The target was an RNase III domain-containing protein from Verrucomicrobiota, possibly just one domain of it: MKKANSKLDPKRREQELAWIGDTILDLYARTWILENYGTVSGEILRSMTSNQFLACFGNPTSVEARIGVLYREEGMDAAFSWIESELLPLFKKQRKNSR

The starting design was an 83-residue minibinder: QDEDEEERRRRAAEEGRREFEEFLEEQGVEPGKFDPRLLRLFVRLFVELYLAAEDSEDAGEDAEEAREELEDLKRLIRRLARS

The site was a mostly helical face of the target. Nonpolar side chains such as Ile20, Leu27, Val40 and Met76 lay among charged ones such as Asp22, Arg30, Glu35 and Asp77, and the binder covered them with its second and third helices. All the structures here came from modelling, and the effects on binding were computed from those models, with nothing measured.

Each mutant was made from the working design, meaning the best one so far, and compared with it. Swaps always refer to binder residues.

The first mutant combined Leu45Lys in helix 2 with Glu69Asp in helix 3. Leu45 had rested against the target's Arg30, while Glu69 only grazed Arg30 and Gly42. The pair was predicted to be very harmful, and no reliable binding pose emerged. Lysine may have brought an unwelcome positive charge next to Arg30, though the two effects could not be separated.

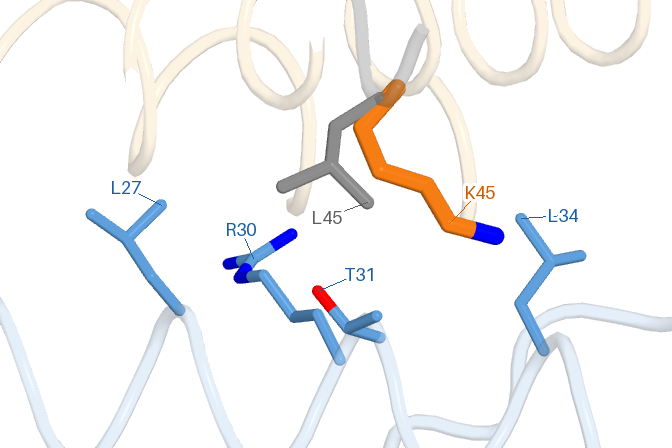
Leu45Lys overlaid on the earlier pose near target Leu27, Arg30, Thr31 and Leu34, with the old side chain gray, the new one orange and target residues blue. Only one of the repeated predictions is pictured each time, with dashes for its possible hydrogen bonds; a bond that most other predictions lack is treated as absent in the text.

Leu45Ala and Glu69Arg changed the same two neighbours of the target's Arg30. This too was predicted to do great harm, and the binder could not be placed with confidence. Alanine would leave little to pack with, and a second arginine could repel Arg30. Either might have been responsible.

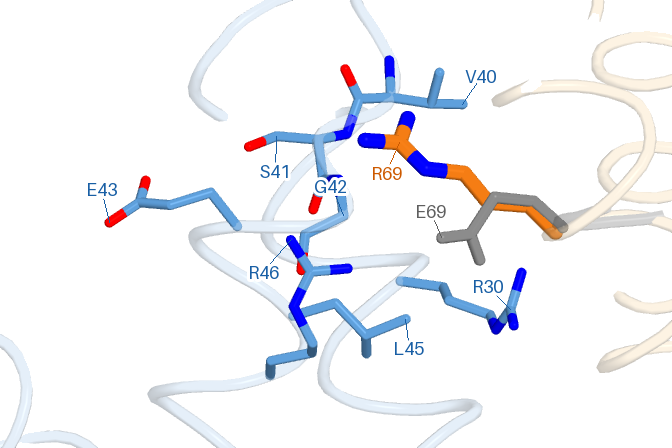
Glu69Arg overlaid on the earlier pose near target Arg30, Gly42, Glu43 and Arg46.

Arg44Ala trimmed a helix 2 residue that had formed a salt bridge with the target's Glu35. The swap was predicted to be harmful and left the pose uncertain. Alanine has neither arginine's charge nor its long carbon chain, and either loss might have mattered.

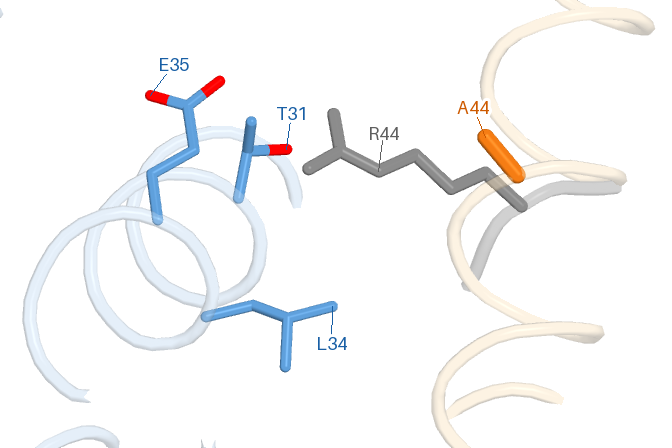
Arg44Ala with target Thr31, Leu34 and Glu35.

Near the end of helix 3, Leu80Val altered a residue nestled against the target's Ile20, Thr23 and Ile24. The prediction was a harmful one, with no dependable pose. Valine is still hydrophobic, but it is shorter and less comfortable in a helix, so it probably filled this spot less well.

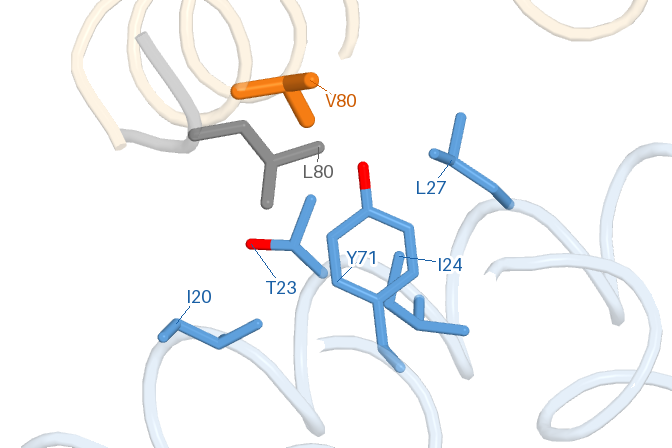
Leu80Val with target Ile20, Thr23, Ile24, Leu27 and Tyr71.

Leu73Lys replaced a helix 3 leucine that only brushed the target's Leu27 and Arg30. It was predicted to be severely harmful, and the model found no convincing way to dock it. Such light contacts hardly explained so large an effect. Perhaps the position was too enclosed for a charge, or the leucine supported the binder's own fold.

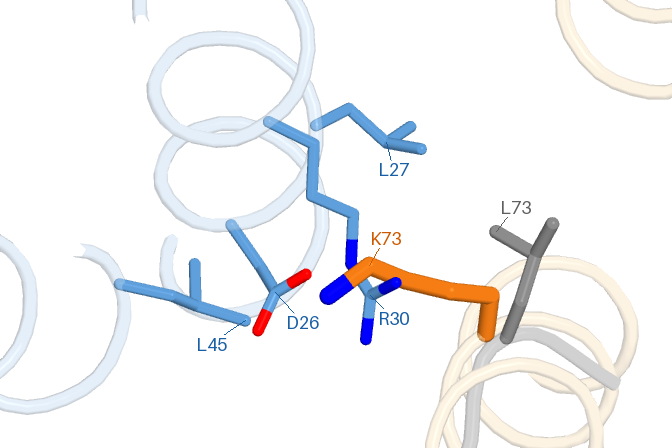
Leu73Lys overlaid on the earlier pose near target Asp26, Leu27 and Arg30.

Next came Leu45Met with Glu48Asp, both in helix 2. Leu45 had lain against the target's Arg30, and Glu48 had just reached Leu34. Together they were predicted to be highly harmful, without a trustworthy pose. Both swaps kept the chemical class, which suggested that shape or reach mattered at one or both positions.

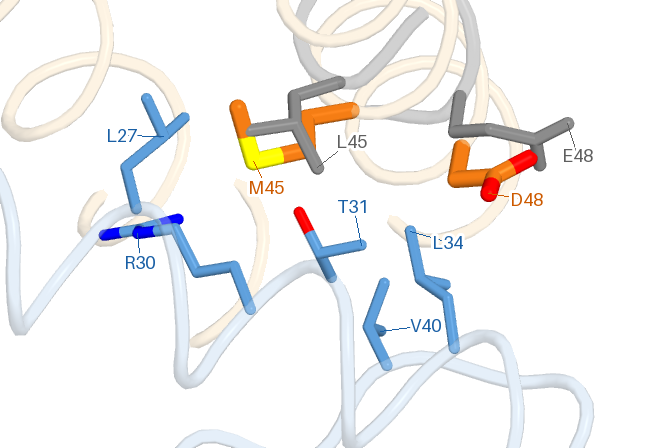
Leu45Met and Glu48Asp with target Leu27, Arg30, Thr31, Leu34 and Val40.

Asp62Gln changed a helix 3 residue that had no consistent contact with the target. The swap was predicted to be helpful, and this mutant became the working design. Gln62 made no lasting contact either, so the interface offered no direct explanation. Glutamine suits a helix better than aspartate and removes a negative charge from an acidic stretch, which may have steadied the binder.

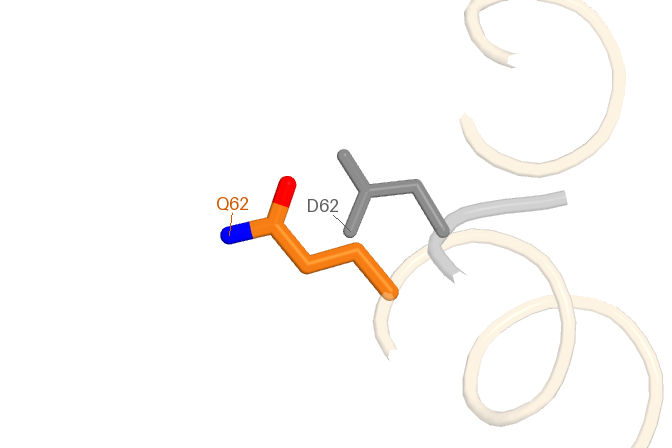
Asp62Gln, with no target residue near enough to be drawn.

With Gln62 in place, Arg44Glu was paired with Glu65Asp. In the working design, Arg44 leaned on the target's Leu34 and paired with Glu35, while Glu65 in helix 3 formed a salt bridge with Arg46. The modelled effect was harmful, and the pose was unresolved. Glu44 would face a like charge, and the shorter Asp65 might fall short of Arg46, so both were plausible causes.

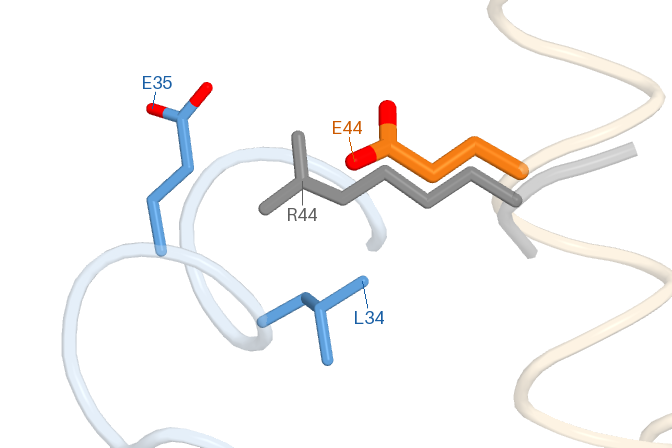
Arg44Glu with target Leu34 and Glu35.

Arg44Trp and Leu45Glu replaced adjacent residues, the first touching the target's Leu34 and Glu35 and the second its Arg30. This mutant was also predicted to be harmful and had no well-defined pose. A bulky ring in place of a flexible arginine could have disturbed the fit, as could a charge in place of leucine.

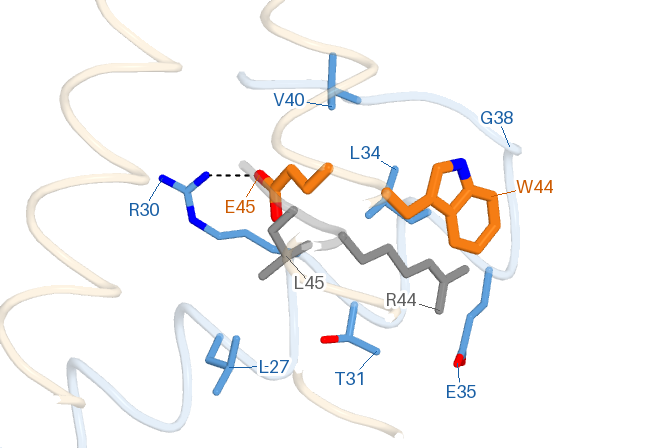
Arg44Trp and Leu45Glu with target Leu27, Arg30, Thr31, Leu34 and Glu35.

Another mutant joined Arg44Leu to Leu73Glu. Arg44 had contacted the target's Leu34 and Glu35, and Leu73 was by now packed against Arg30. The predicted harm was large, and no reliable complex formed in the model. The swaps were confounded, but both charges had now fared badly at position 73, consistent with a need for a nonpolar side chain.

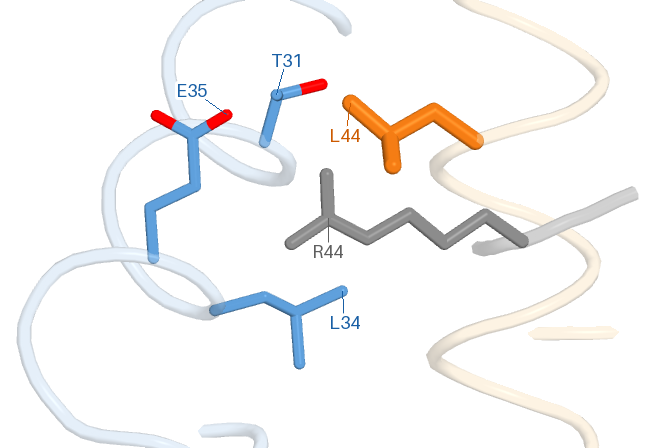
Arg44Leu with target Thr31, Leu34 and Glu35.

Arg79Tyr took out the helix 3 arginine that formed a salt bridge with the target's Asp22 and a hydrogen bond with Thr23. It was predicted to be strongly harmful, leaving the binder's placement in doubt. Tyrosine can hydrogen bond, but its stiff, neutral side chain probably could not reproduce arginine's charge pairing and geometry.

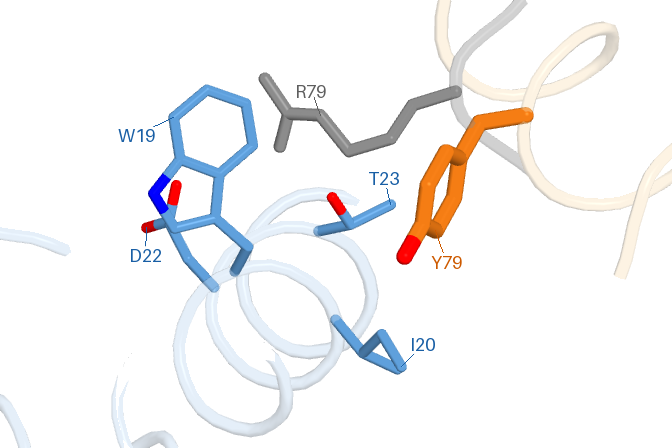
Arg79Tyr with target Trp19, Ile20, Asp22 and Thr23.

In helix 2, Leu41Arg changed a residue that sat against the target's Thr31 and Phe80. The calculation marked it as harmful and gave no firm pose. The target's Asp77 was nearby as a possible partner, but arginine may have been too long for the space or too close to the binder's own Arg37 and Arg44.

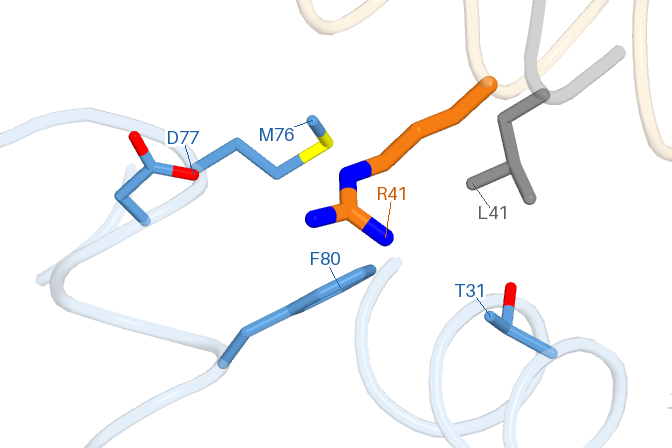
Leu41Arg with target Thr31, Met76, Asp77 and Phe80.

Leu45Glu was then tried alone, again replacing the leucine against the target's Arg30. It was predicted to be very harmful, with no credible pose. An acid beside an arginine sounds attractive, but leucine had probably been packing on the hydrocarbon part of Arg30, where a carboxylate would be costly to bury. Why it did less damage alongside Arg44Trp was unclear.

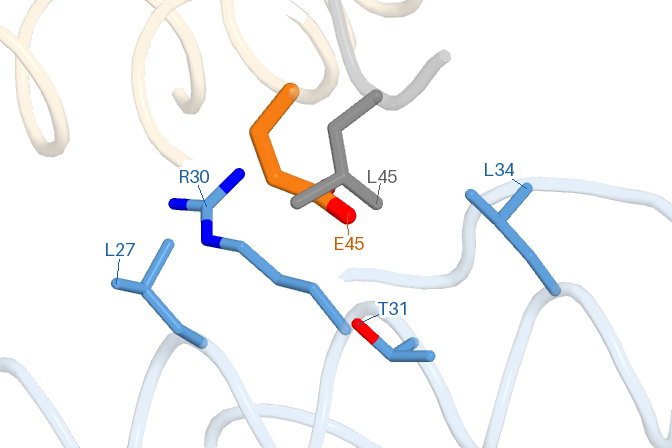
Leu45Glu with target Leu27, Arg30, Thr31 and Leu34.

Arg44Ala returned on the Gln62 background, where the arginine touched both Leu34 and Glu35 of the target. Once more it was predicted to be harmful, and the pose was uncertain. The repeat supported a role for the long side chain without showing whether packing or charge counted more.

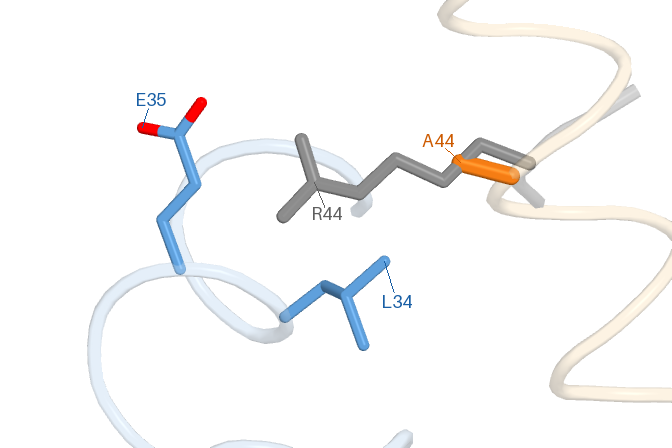
Arg44Ala with target Leu34 and Glu35.

Leu73Phe was combined with Ser83Leu at the binder's C-terminus. Leu73 had rested on the target's Arg30, and Ser83 had only skimmed Ile20 and Arg72. The pair was predicted to be very helpful, and both swaps joined Gln62 in the working design.

Phe73 stayed against Arg30, while Leu83 settled onto the target's Ile20 and Tyr71. The binder's Leu80 also gained contact with Leu27. An aromatic ring can lie well against arginine, and leucine covers nonpolar surface better than serine, so either or both may have contributed. Arg44 lost its salt bridge to the target's Glu35, suggesting that this charge pair was dispensable here.

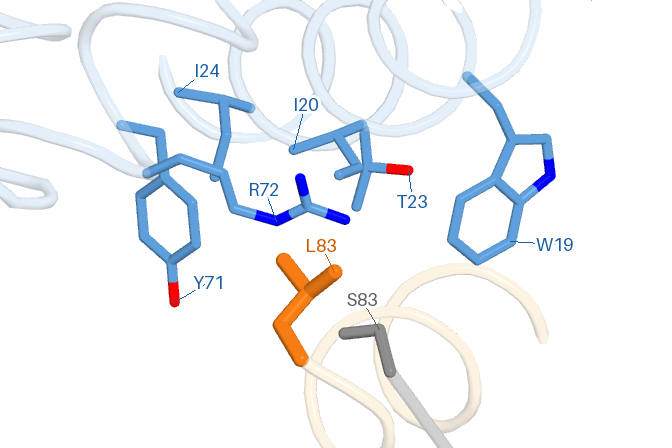
Ser83Leu with target Trp19, Ile20, Thr23, Ile24, Tyr71 and Arg72.

Glu48Ala shortened a residue that now hydrogen bonded to Thr39 and lay against Val40 in a target loop. A large harmful effect was predicted. Ala48 kept no stable contact, and the binder shifted.

Its Phe42 came off the target's Leu27, its Leu45 came off Arg30, and its Glu69 switched from Arg46 to Arg30. New contacts from binder Asp35 to target Met76 and from binder Arg37 to target Phe80 evidently did not compensate. Glu48 had probably helped fix the binder's position by holding the loop.

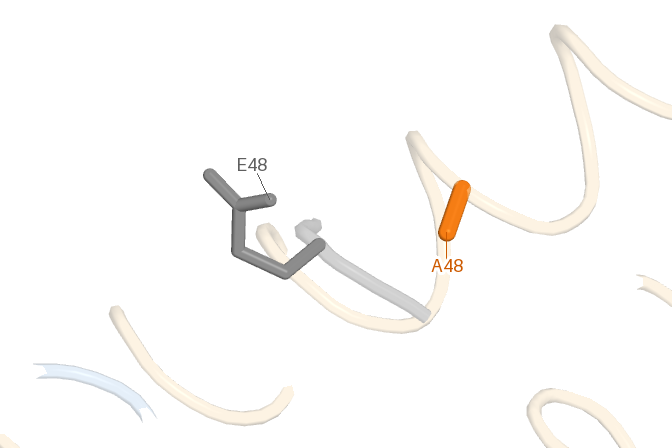
Glu48Ala with the old binder overlaid on the new pose and no target residue near enough to be drawn.

Arg37Lys and Leu41Glu were made together in helix 2. Arg37 had formed a salt bridge with the target's Asp77, and Leu41 had rested on Thr31. The combination was predicted to be harmless, though no improvement, so the working design stayed as it was. Lys37 had no persistent target contact, and Glu41 only grazed Thr31.

This edge of the interface seemed fairly forgiving on this background. Glutamate is shorter than the arginine tried earlier at position 41 and could be stabilized by Lys37 one turn away, though the contacts did not settle why it was tolerated.

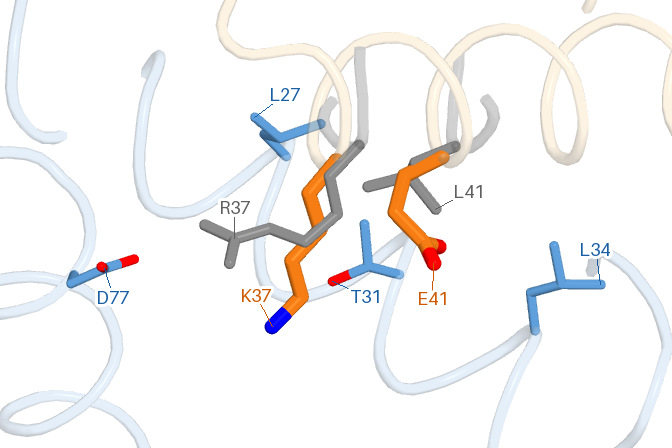
Arg37Lys and Leu41Glu with target Leu27, Thr31, Leu34 and Asp77.

The best design overall carried Asp62Gln, Leu73Phe and Ser83Leu. It had a confidently modelled interface and was predicted to be a large improvement on the start: QDEDEEERRRRAAEEGRREFEEFLEEQGVEPGKFDPRLLRLFVRLFVELYLAAEDSEDAGEQAEEAREELEDFKRLIRRLARL

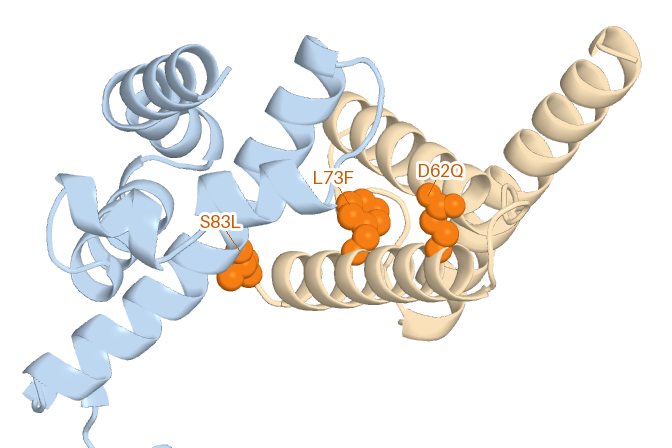
The whole final complex, with the target pale blue, the binder pale orange and side chains that differ from the start as orange spheres.

For this target, the predictions favored a well-fitted hydrophobic centre. That meant leucine at binder position 45 against the target's Arg30 and Leu34, and leucine rather than valine at 80 against Thr23 and Leu27. Phe73 on Arg30 and Leu83 on Ile20 and Tyr71 were favored as a pair. The binder's Leu38, Phe42, Leu49 and Leu76 completed the packing but were never varied.

Around that centre, the predictions favored long polar side chains on the binder: Arg79 for the target's Asp22 and Thr23, Glu48 for the Thr39 and Val40 loop, and Arg44 lying along Leu34. The binder's Glu65 and Glu69 paired with the target's Arg46, though neither was tested alone. Glutamine was preferred to aspartate at 62, away from the interface, and positions 37 and 41 had some latitude.

The swaps the models argued against were charges at 45 or 73, even an acid facing Arg30, along with shorter side chains at 44, 48 or 80, arginine at 41 and tyrosine at 79.